Mutating a nanobody against an HTH hxlR-type domain-containing protein

The nanobody covers a patch of this HTH hxlR-type domain-containing protein where one helix ends in a loop, beside the face of another helix and some strand residues. The surface mixes small nonpolar side chains with polar and charged ones. All structures and binding changes here are model predictions, with nothing measured.

Target sequence: MRHTYHDIECCAAKVALDQISGKWKPIIIFHLSAGPRRFSELWREIPRVSKKVMLEQLRQLEAATLVERTVHNGFPPEVTYHLSGKGQQLAPILQQLEQWALTHIEGVVQIS

Starting nanobody: EVQLVESGGGLVQAGGSLRLSCVASGITVENNQMAWYRQPPGNERDWVATIFLTIIGYADSVKGRFTVSRDNAKNTLYLQMNSLEPEDTATYYCWDPANKIWGQGTLVTVSS

Predicted structure:
């Protein structure tokens, strides 16, 4: 449902955070920072996400132009995902947020 | 203008080593996701390795044998290739995904 008109919607940082909101989008961006991935490879790397949810998250990241997919015409055909240029500019900002959380929030564990 | 120039390719015996270099201009290797790809004869380009900030990723086929690194002062990306196998024979390319720029490639031939 679209929100009523307010002048409290001021912050470009909130708009940016909305692009990556949810449990899985930052995790996907982190993995794609290490190189391109086929869907099956990415799904294996994030073991608690369902296939349906992963596909949906990837679609949303593509719609936000943070992730791109490449269809390879090889035999057999393959699809790989990678960060767009926009996604590459956002990824280090996410890494700084991760470092801030590791420093300031108890119980945060870096997953390598 | 972004330019990537690879060097260091050549003929090497199986089990040998080579170090490839990619000199960049128009971008900084420190701040960009940079990658190595390779194109075996008659095949498509395959991802080999990625370096982005503190994150490094490798294709399964080269893990433990290849090491990607960079020298920010020389704006140069490296690929150290050890324990080379005939299947590593390919033209190796430096890749800048954000600007979608390929280098010209450097040929590596591994003889049995």
């Amino acid at each position: 449902m679209r929100h009523t008109y307010h002048d409290i919607e001021c912050c470009a940082a909130k708009v940016a955070l909305d692009q990556i909101s949810g449990k899985w989008k930052p995790i996907i961006i982190f993995h794609l920072s290490a190189g391109p991935r086929r869907f099956s490879e990415l799904w294996r790397e994030i073991p608690r996400v369902s296939k349906k949810v992963m596909l949906e998250q990837l679609r949303q990241l593509e719609a936000a132009t943070l992730v791109e997919r490449t269809v390879h015409n090889g035999f057999p055909p393959e699809v790989t995902y990678h960060l767009s240029g926009k996604g590459q500019q956002l990824a280090p900002i996410l890494q700084q947020l991760e470092q801030w959380a590791l420093t300031h929030i108890e119980g945060v564990v870096q997953i390598s | 203008e972004v330019q990537l120039v690879e060097s260091g390719g050549g003929l090497v015996q199986a089990g040998g080593s080579l170090r490839l270099s990619c000199v960049a201009s128009g971008i900084t290797v420190e701040n960009n996701q940079m990658a190595w790809y390779r194109q075996p004869p008659g095949n498509e380009r395959d991802w080999v390795a990625t370096i982005f900030l503190t994150i490094i990723g490798y294709a399964d086929s080269v893990k433990g044998r290849f090491t990607v690194s960079r020298d920010n002062a020389k704006n140069t990306l490296y690929l150290q290739m050890n324990s080379l196998e005939p299947e590593d024979t390919a033209t190796y390319y430096c890749w800048d995904p954000a600007n979608k720029i390929w280098g010209q490639g450097t040929l590596v031939t591994v003889s049995s």

Numbering is sequential along each chain and follows no antibody scheme. Initially, the binder's Q33 in CDR1 hydrogen bonds to target Q88 and the backbone of target L32 and S33. Its framework W47 and CDR2 T50 cover the target stretch from A34 to P36, its CDR2 residues F52, L53 and I55 rest on the helices, and its CDR3 K100 forms a salt bridge with target E68. Each step is compared with the reference, meaning the best design so far.

1. I to V at position 56, together with P to F at position 97, is predicted to improve binding greatly. In CDR3, proline only grazes target Q88, whereas phenylalanine lies against target P36 and H82, both plausible partners for an aromatic ring. Position 56 in CDR2 brushes target A34 either way, and binder Q33 now uses its backbone to bond to target Q88. The new ring is the likelier cause, though the mutations are not separated. Both enter the reference.

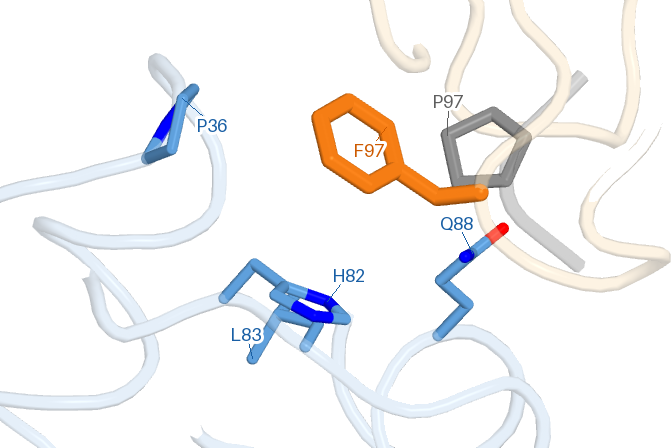
P to F at position 97, with the old side chain gray, the new one orange, and target P36, H82, L83 and Q88 blue. Only one of the repeated predictions is pictured each time, with dashes for its possible hydrogen bonds; the text follows the consensus of the predictions, so the two can differ.

2. With T to S at position 28 and I to F at position 55, the design ranks better. Position 28 in CDR1 has no lasting target contact in either form. At 55, isoleucine meets target S33 and A34, while phenylalanine also reaches target F30 and Q95, and binder L53 gains contact with target A91. The larger side chain may bridge the helices more fully. Both mutations carry forward.

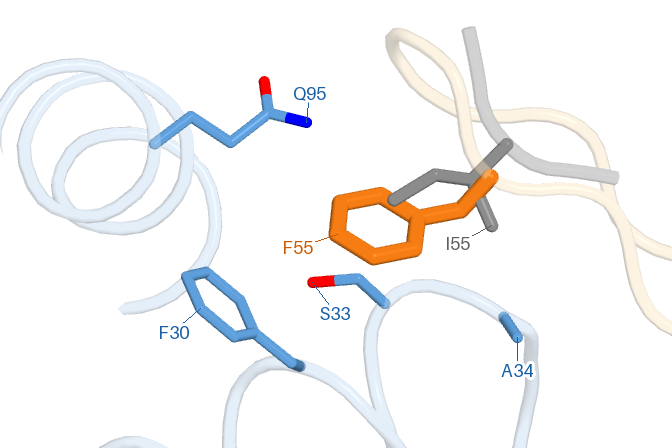
I to F at position 55, with target F30, S33, A34 and Q95.

3. K to N at position 100 has a strongly negative predicted effect. Lysine pairs with target E68, but the shorter, neutral asparagine finds no stable partner. Losing the salt bridge probably accounts for the drop, and lysine stays.

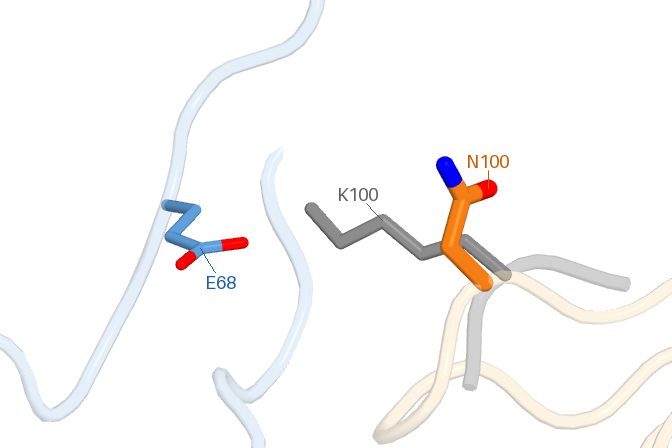
K to N at position 100, with target E68.

4. A to D at position 98 ranks far worse. This CDR3 alanine lightly touches target Q88. Aspartate skims target G85 and Q88, and binder F55 loses its contact with target A34. A carboxylate may pay for shedding water here without gaining a partner, so the reference keeps alanine.

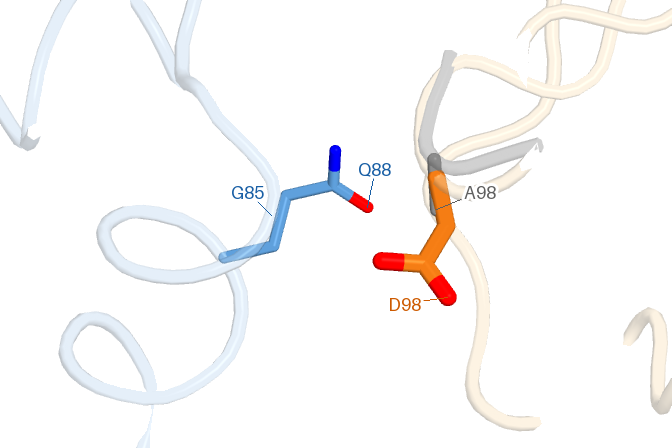
A to D at position 98, with target G85 and Q88.

5. V to I at position 29 leaves predicted binding essentially unchanged. Neither side chain at this CDR1 site engages the target consistently, so the extra carbon seems to have nothing to act on. Valine remains.

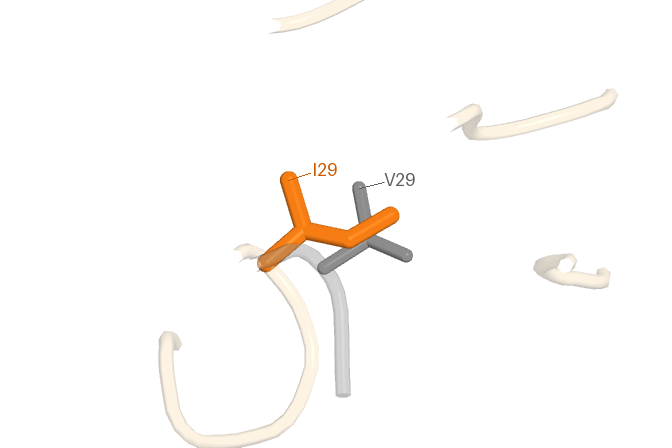
V to I at position 29, with no target residue near enough to draw.

6. Combining F to P at position 55 with V to A at position 56 is predicted to impair binding. The ring's broad coverage shrinks to a glancing contact with target A34, and alanine loses valine's light touch on that residue. Binder T54 also loses a hydrogen bond to target Q95, although binder L53 gains contact with target S33. Proline may reshape the loop as well as remove surface. Neither mutation is kept.

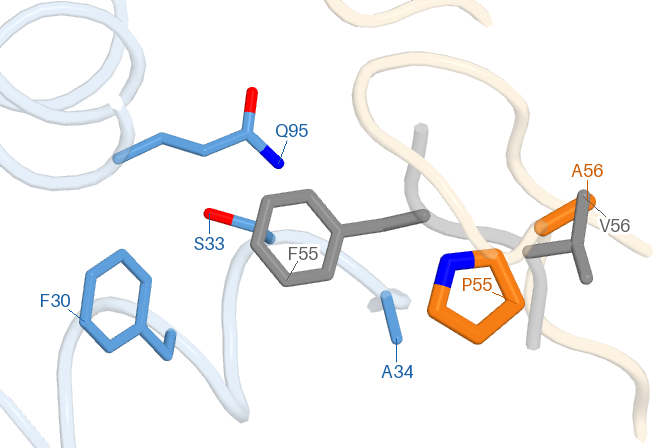
F to P at position 55 and V to A at position 56, with target F30, S33, A34 and Q95.

7. V to W at position 56 plus G to L at position 57 ranks far worse. Both original CDR2 residues just reach target A34. The variant cannot be placed reliably on the target, so its contacts are unknown. Crowding is a reasonable guess, and the pair is dropped.

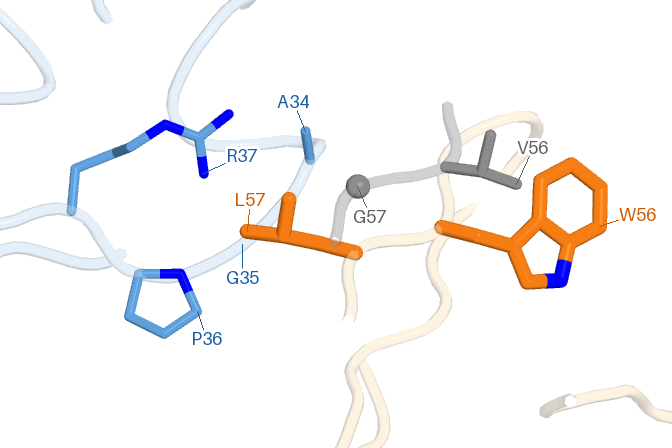
V to W at position 56 and G to L at position 57, with target A34, G35, P36 and R37.

8. For M to I at position 34, the predicted effect is positive. Neither residue makes a steady contact with the target, so the contacts do not explain the gain. This CDR1 position usually faces the nanobody core, and isoleucine might help support the neighbouring binder Q33. The mutation joins the reference.

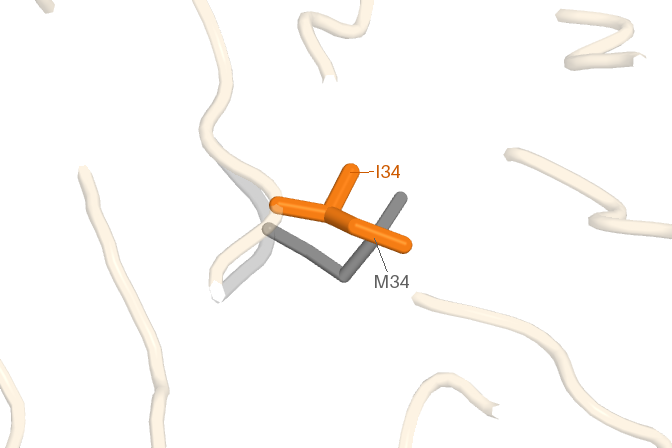
M to I at position 34, with no target residue near enough to draw.

9. The variant with T to V at position 54 and F to L at position 55 ranks worse. Valine resembles threonine in shape but lacks the hydroxyl for bonding to target Q95. Leucine still meets target F30 and S33 but gives up A34 and Q95. The reference's backbone hydrogen bond between binder G57 and target A34 also disappears. Either mutation could be responsible, and both are discarded.

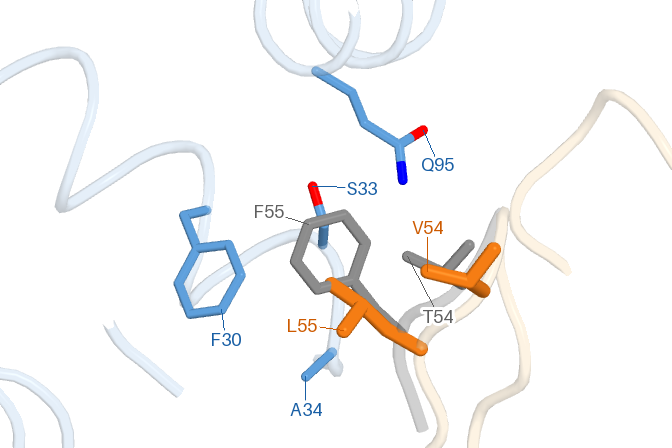
T to V at position 54 and F to L at position 55, with target F30, S33, A34 and Q95.

10. L to G at position 53, paired with F to I at position 55, is predicted to impair binding. Glycine leaves behind leucine's contacts with target A91, P92 and Q95, and isoleucine retains only target S33 and A34. The hydrogen bonds from binder T54 and G57 go too, suggesting that the larger side chains help hold CDR2 in place. The reference stands.

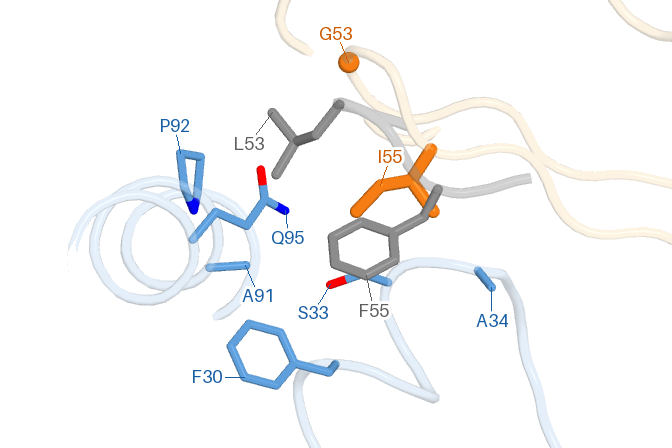
L to G at position 53 and F to I at position 55, with target F30, S33, A34, A91, P92 and Q95.

11. F to M at position 97 has a negative predicted effect. Both side chains lie against target P36 and H82, so a change of partners is not the explanation. A flat, rigid ring may fit them better than a flexible chain does. Phenylalanine is retained.

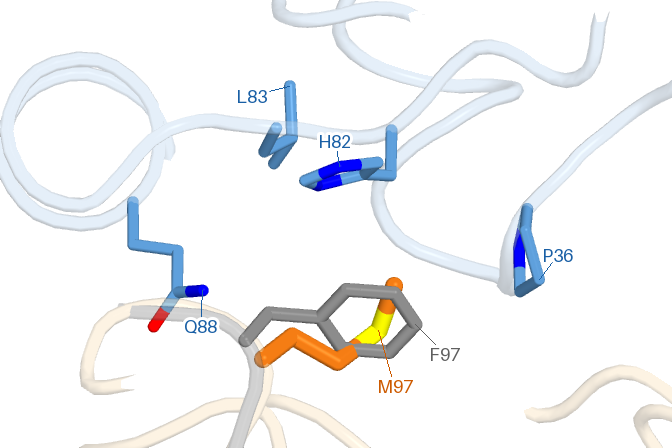
F to M at position 97, with target P36, H82, L83 and Q88.

12. Together, F to Y at position 52 and G to K at position 57 rank far worse. In the reference, binder F52 sits on target S33, Q88 and A91, and binder G57 bonds to the backbone of target A34. No dependable bound arrangement emerges for the variant. A buried hydroxyl or the bulk of lysine could be at fault, and neither is adopted.

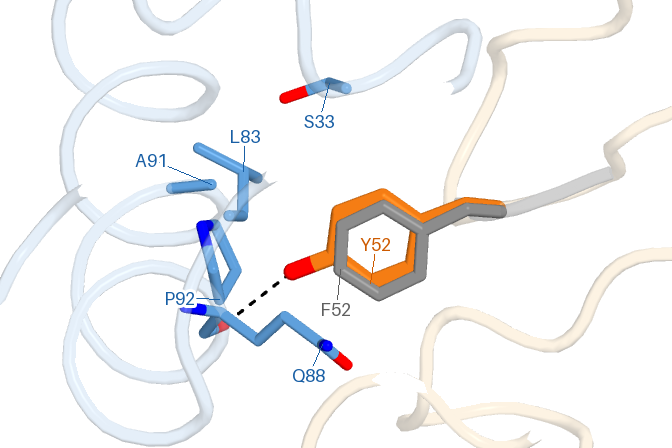
F to Y at position 52, with target S33, L83, Q88, A91 and P92.

13. F to W at position 97 is predicted to impair binding severely. Tryptophan keeps the contacts with target P36 and H82, which leaves the drop unexplained. Taken with the methionine result, it suggests that the site prefers phenylalanine's particular size and shape. The reference is unchanged.

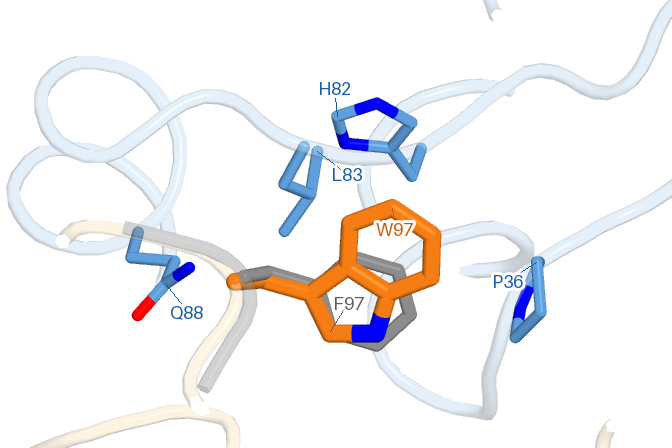
F to W at position 97, with target P36, H82, L83 and Q88.

14. With G to T at position 57, the predicted effect is strongly negative. Glycine's backbone bond to target A34 gives way to a threonine that both touches that residue and hydrogen bonds to its backbone. However, binder W47, T50 and F55 lose contact with target G35, A34 and F30, respectively. A side chain here appears to wedge the surfaces apart, so glycine stays.

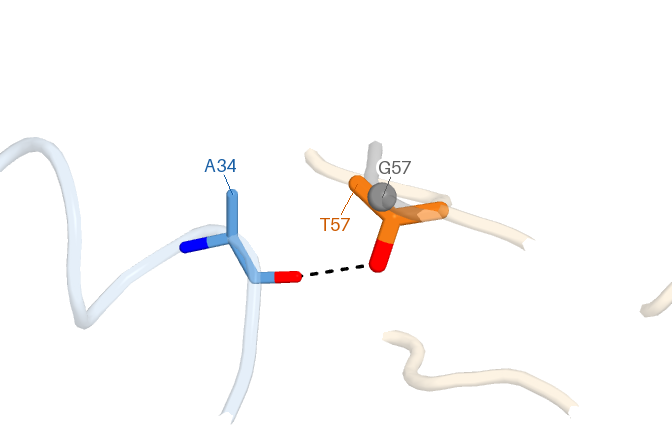
G to T at position 57, with target A34.

15. F to H at position 55 with G to E at position 57 ranks far worse. Histidine keeps target S33 and A34 but loses F30 and Q95. Glutamate trades glycine's backbone bond for a salt bridge to target R37, while approaching the like charge of target E45. Binder F52 gains target L83, but binder W47 and T50 lose the same contacts as in step 14. The new salt bridge apparently cannot offset these costs, and the pair is rejected.

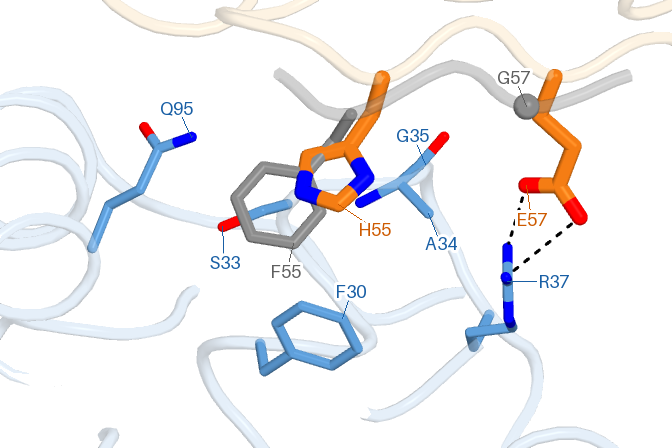
F to H at position 55 and G to E at position 57, with target F30, S33, A34, G35, R37 and Q95.

16. F to W at position 52 and L to W at position 53 are jointly predicted to impair binding greatly. Binder W52 adds target L83 and P92 to phenylalanine's contacts, and binder T54 settles against target Q95. Binder W53, however, keeps only target P92, losing A91 and Q95. The bulky rings may fit this helix poorly despite the added contacts. Neither carries forward.

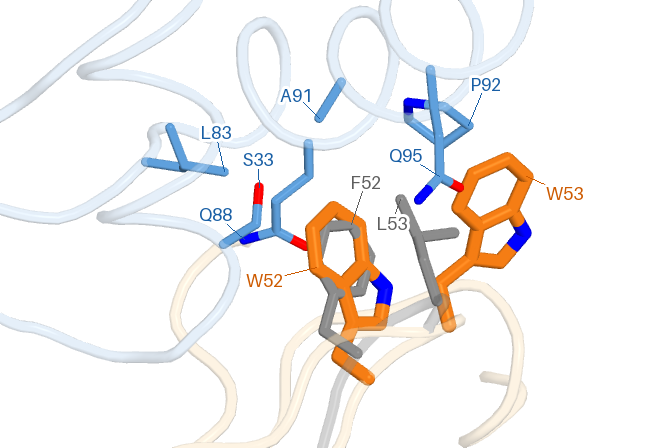
F to W at position 52 and L to W at position 53, with target S33, L83, Q88, A91, P92 and Q95.

17. V to F at position 56 plus F to R at position 97 has a large negative predicted effect. Position 56 still only grazes target A34. Arginine touches and hydrogen bonds to target H82 but abandons target P36, and binder D60 ends up near the similarly charged target E41. Lost nonpolar contact and repulsion may both contribute, and the reference holds.

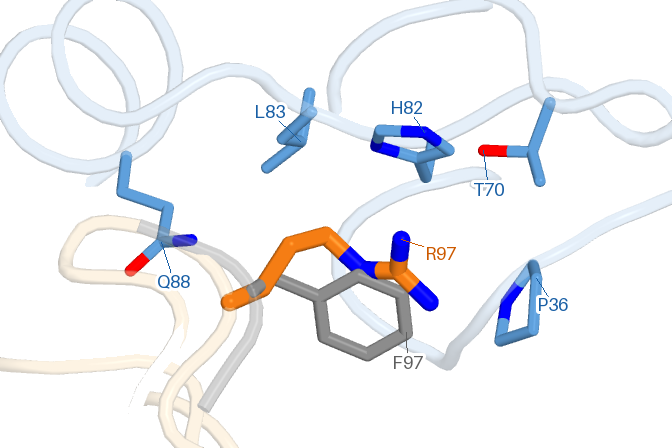
F to R at position 97, with target P36, T70, H82, L83 and Q88.

18. With F to T at position 52 and F to E at position 97, the design ranks far worse. Polar side chains replace the ring on target S33, Q88 and A91 and the ring on target P36 and H82. The variant's placement is too uncertain to assign contacts, plausibly because both nonpolar anchors are gone. It is set aside.

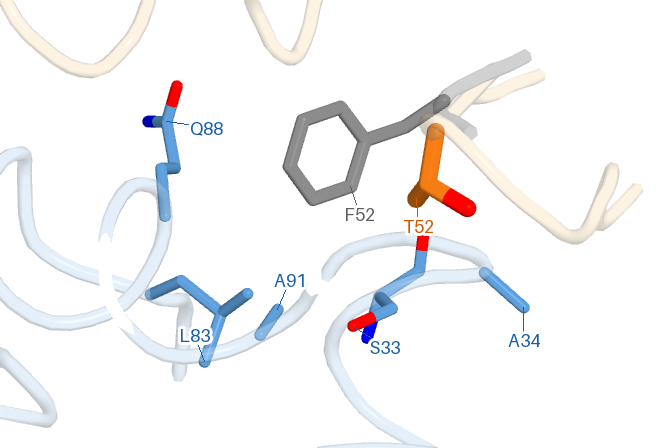
F to T at position 52, laid onto the reference's pose, with target S33, A34, L83, Q88 and A91.

The best design is the reference from step 8. It carries T to S at position 28, M to I at position 34, I to F at position 55, I to V at position 56 and P to F at position 97. It ranks far better than the start, and its interface is predicted with moderate confidence.

Final nanobody: EVQLVESGGGLVQAGGSLRLSCVASGISVENNQIAWYRQPPGNERDWVATIFLTFVGYADSVKGRFTVSRDNAKNTLYLQMNSLEPEDTATYYCWDFANKIWGQGTLVTVSS

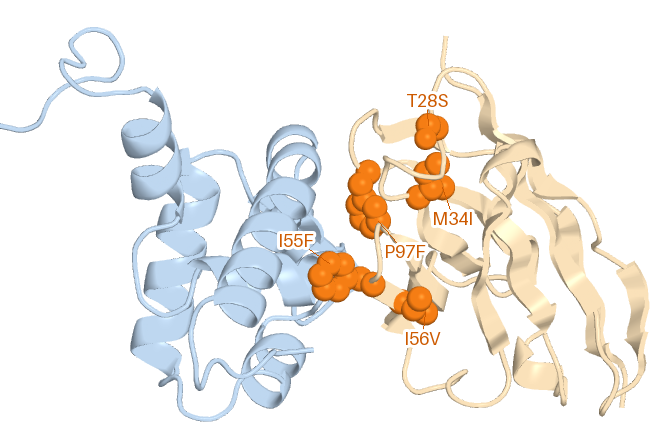
The whole final complex, with the target pale blue, the binder pale orange and the side chains that differ from the start as orange spheres.

For this target, the predictions favor nonpolar side chains of well-matched size: binder F97 against target P36 and H82, binder F55 spanning target F30 to Q95, and binder F52 and L53 around target A91. They also favor lysine at binder position 100 opposite target E68, and glycine at 57, which seems to let binder W47 and T50 lie close to the target. Binder Q33 and T54 supply modelled hydrogen bonds, while isoleucine is preferred to methionine at binder position 34 without a direct contact. The case for binder positions 52 to 55 rests on paired mutations, and 33, 47 and 50 are never varied. The predictions argue against adding a side chain at 57, placing aspartate at 98, removing the charge at 100, putting tryptophan at both 52 and 53, or trading phenylalanine at 97 for a larger ring or a flexible chain.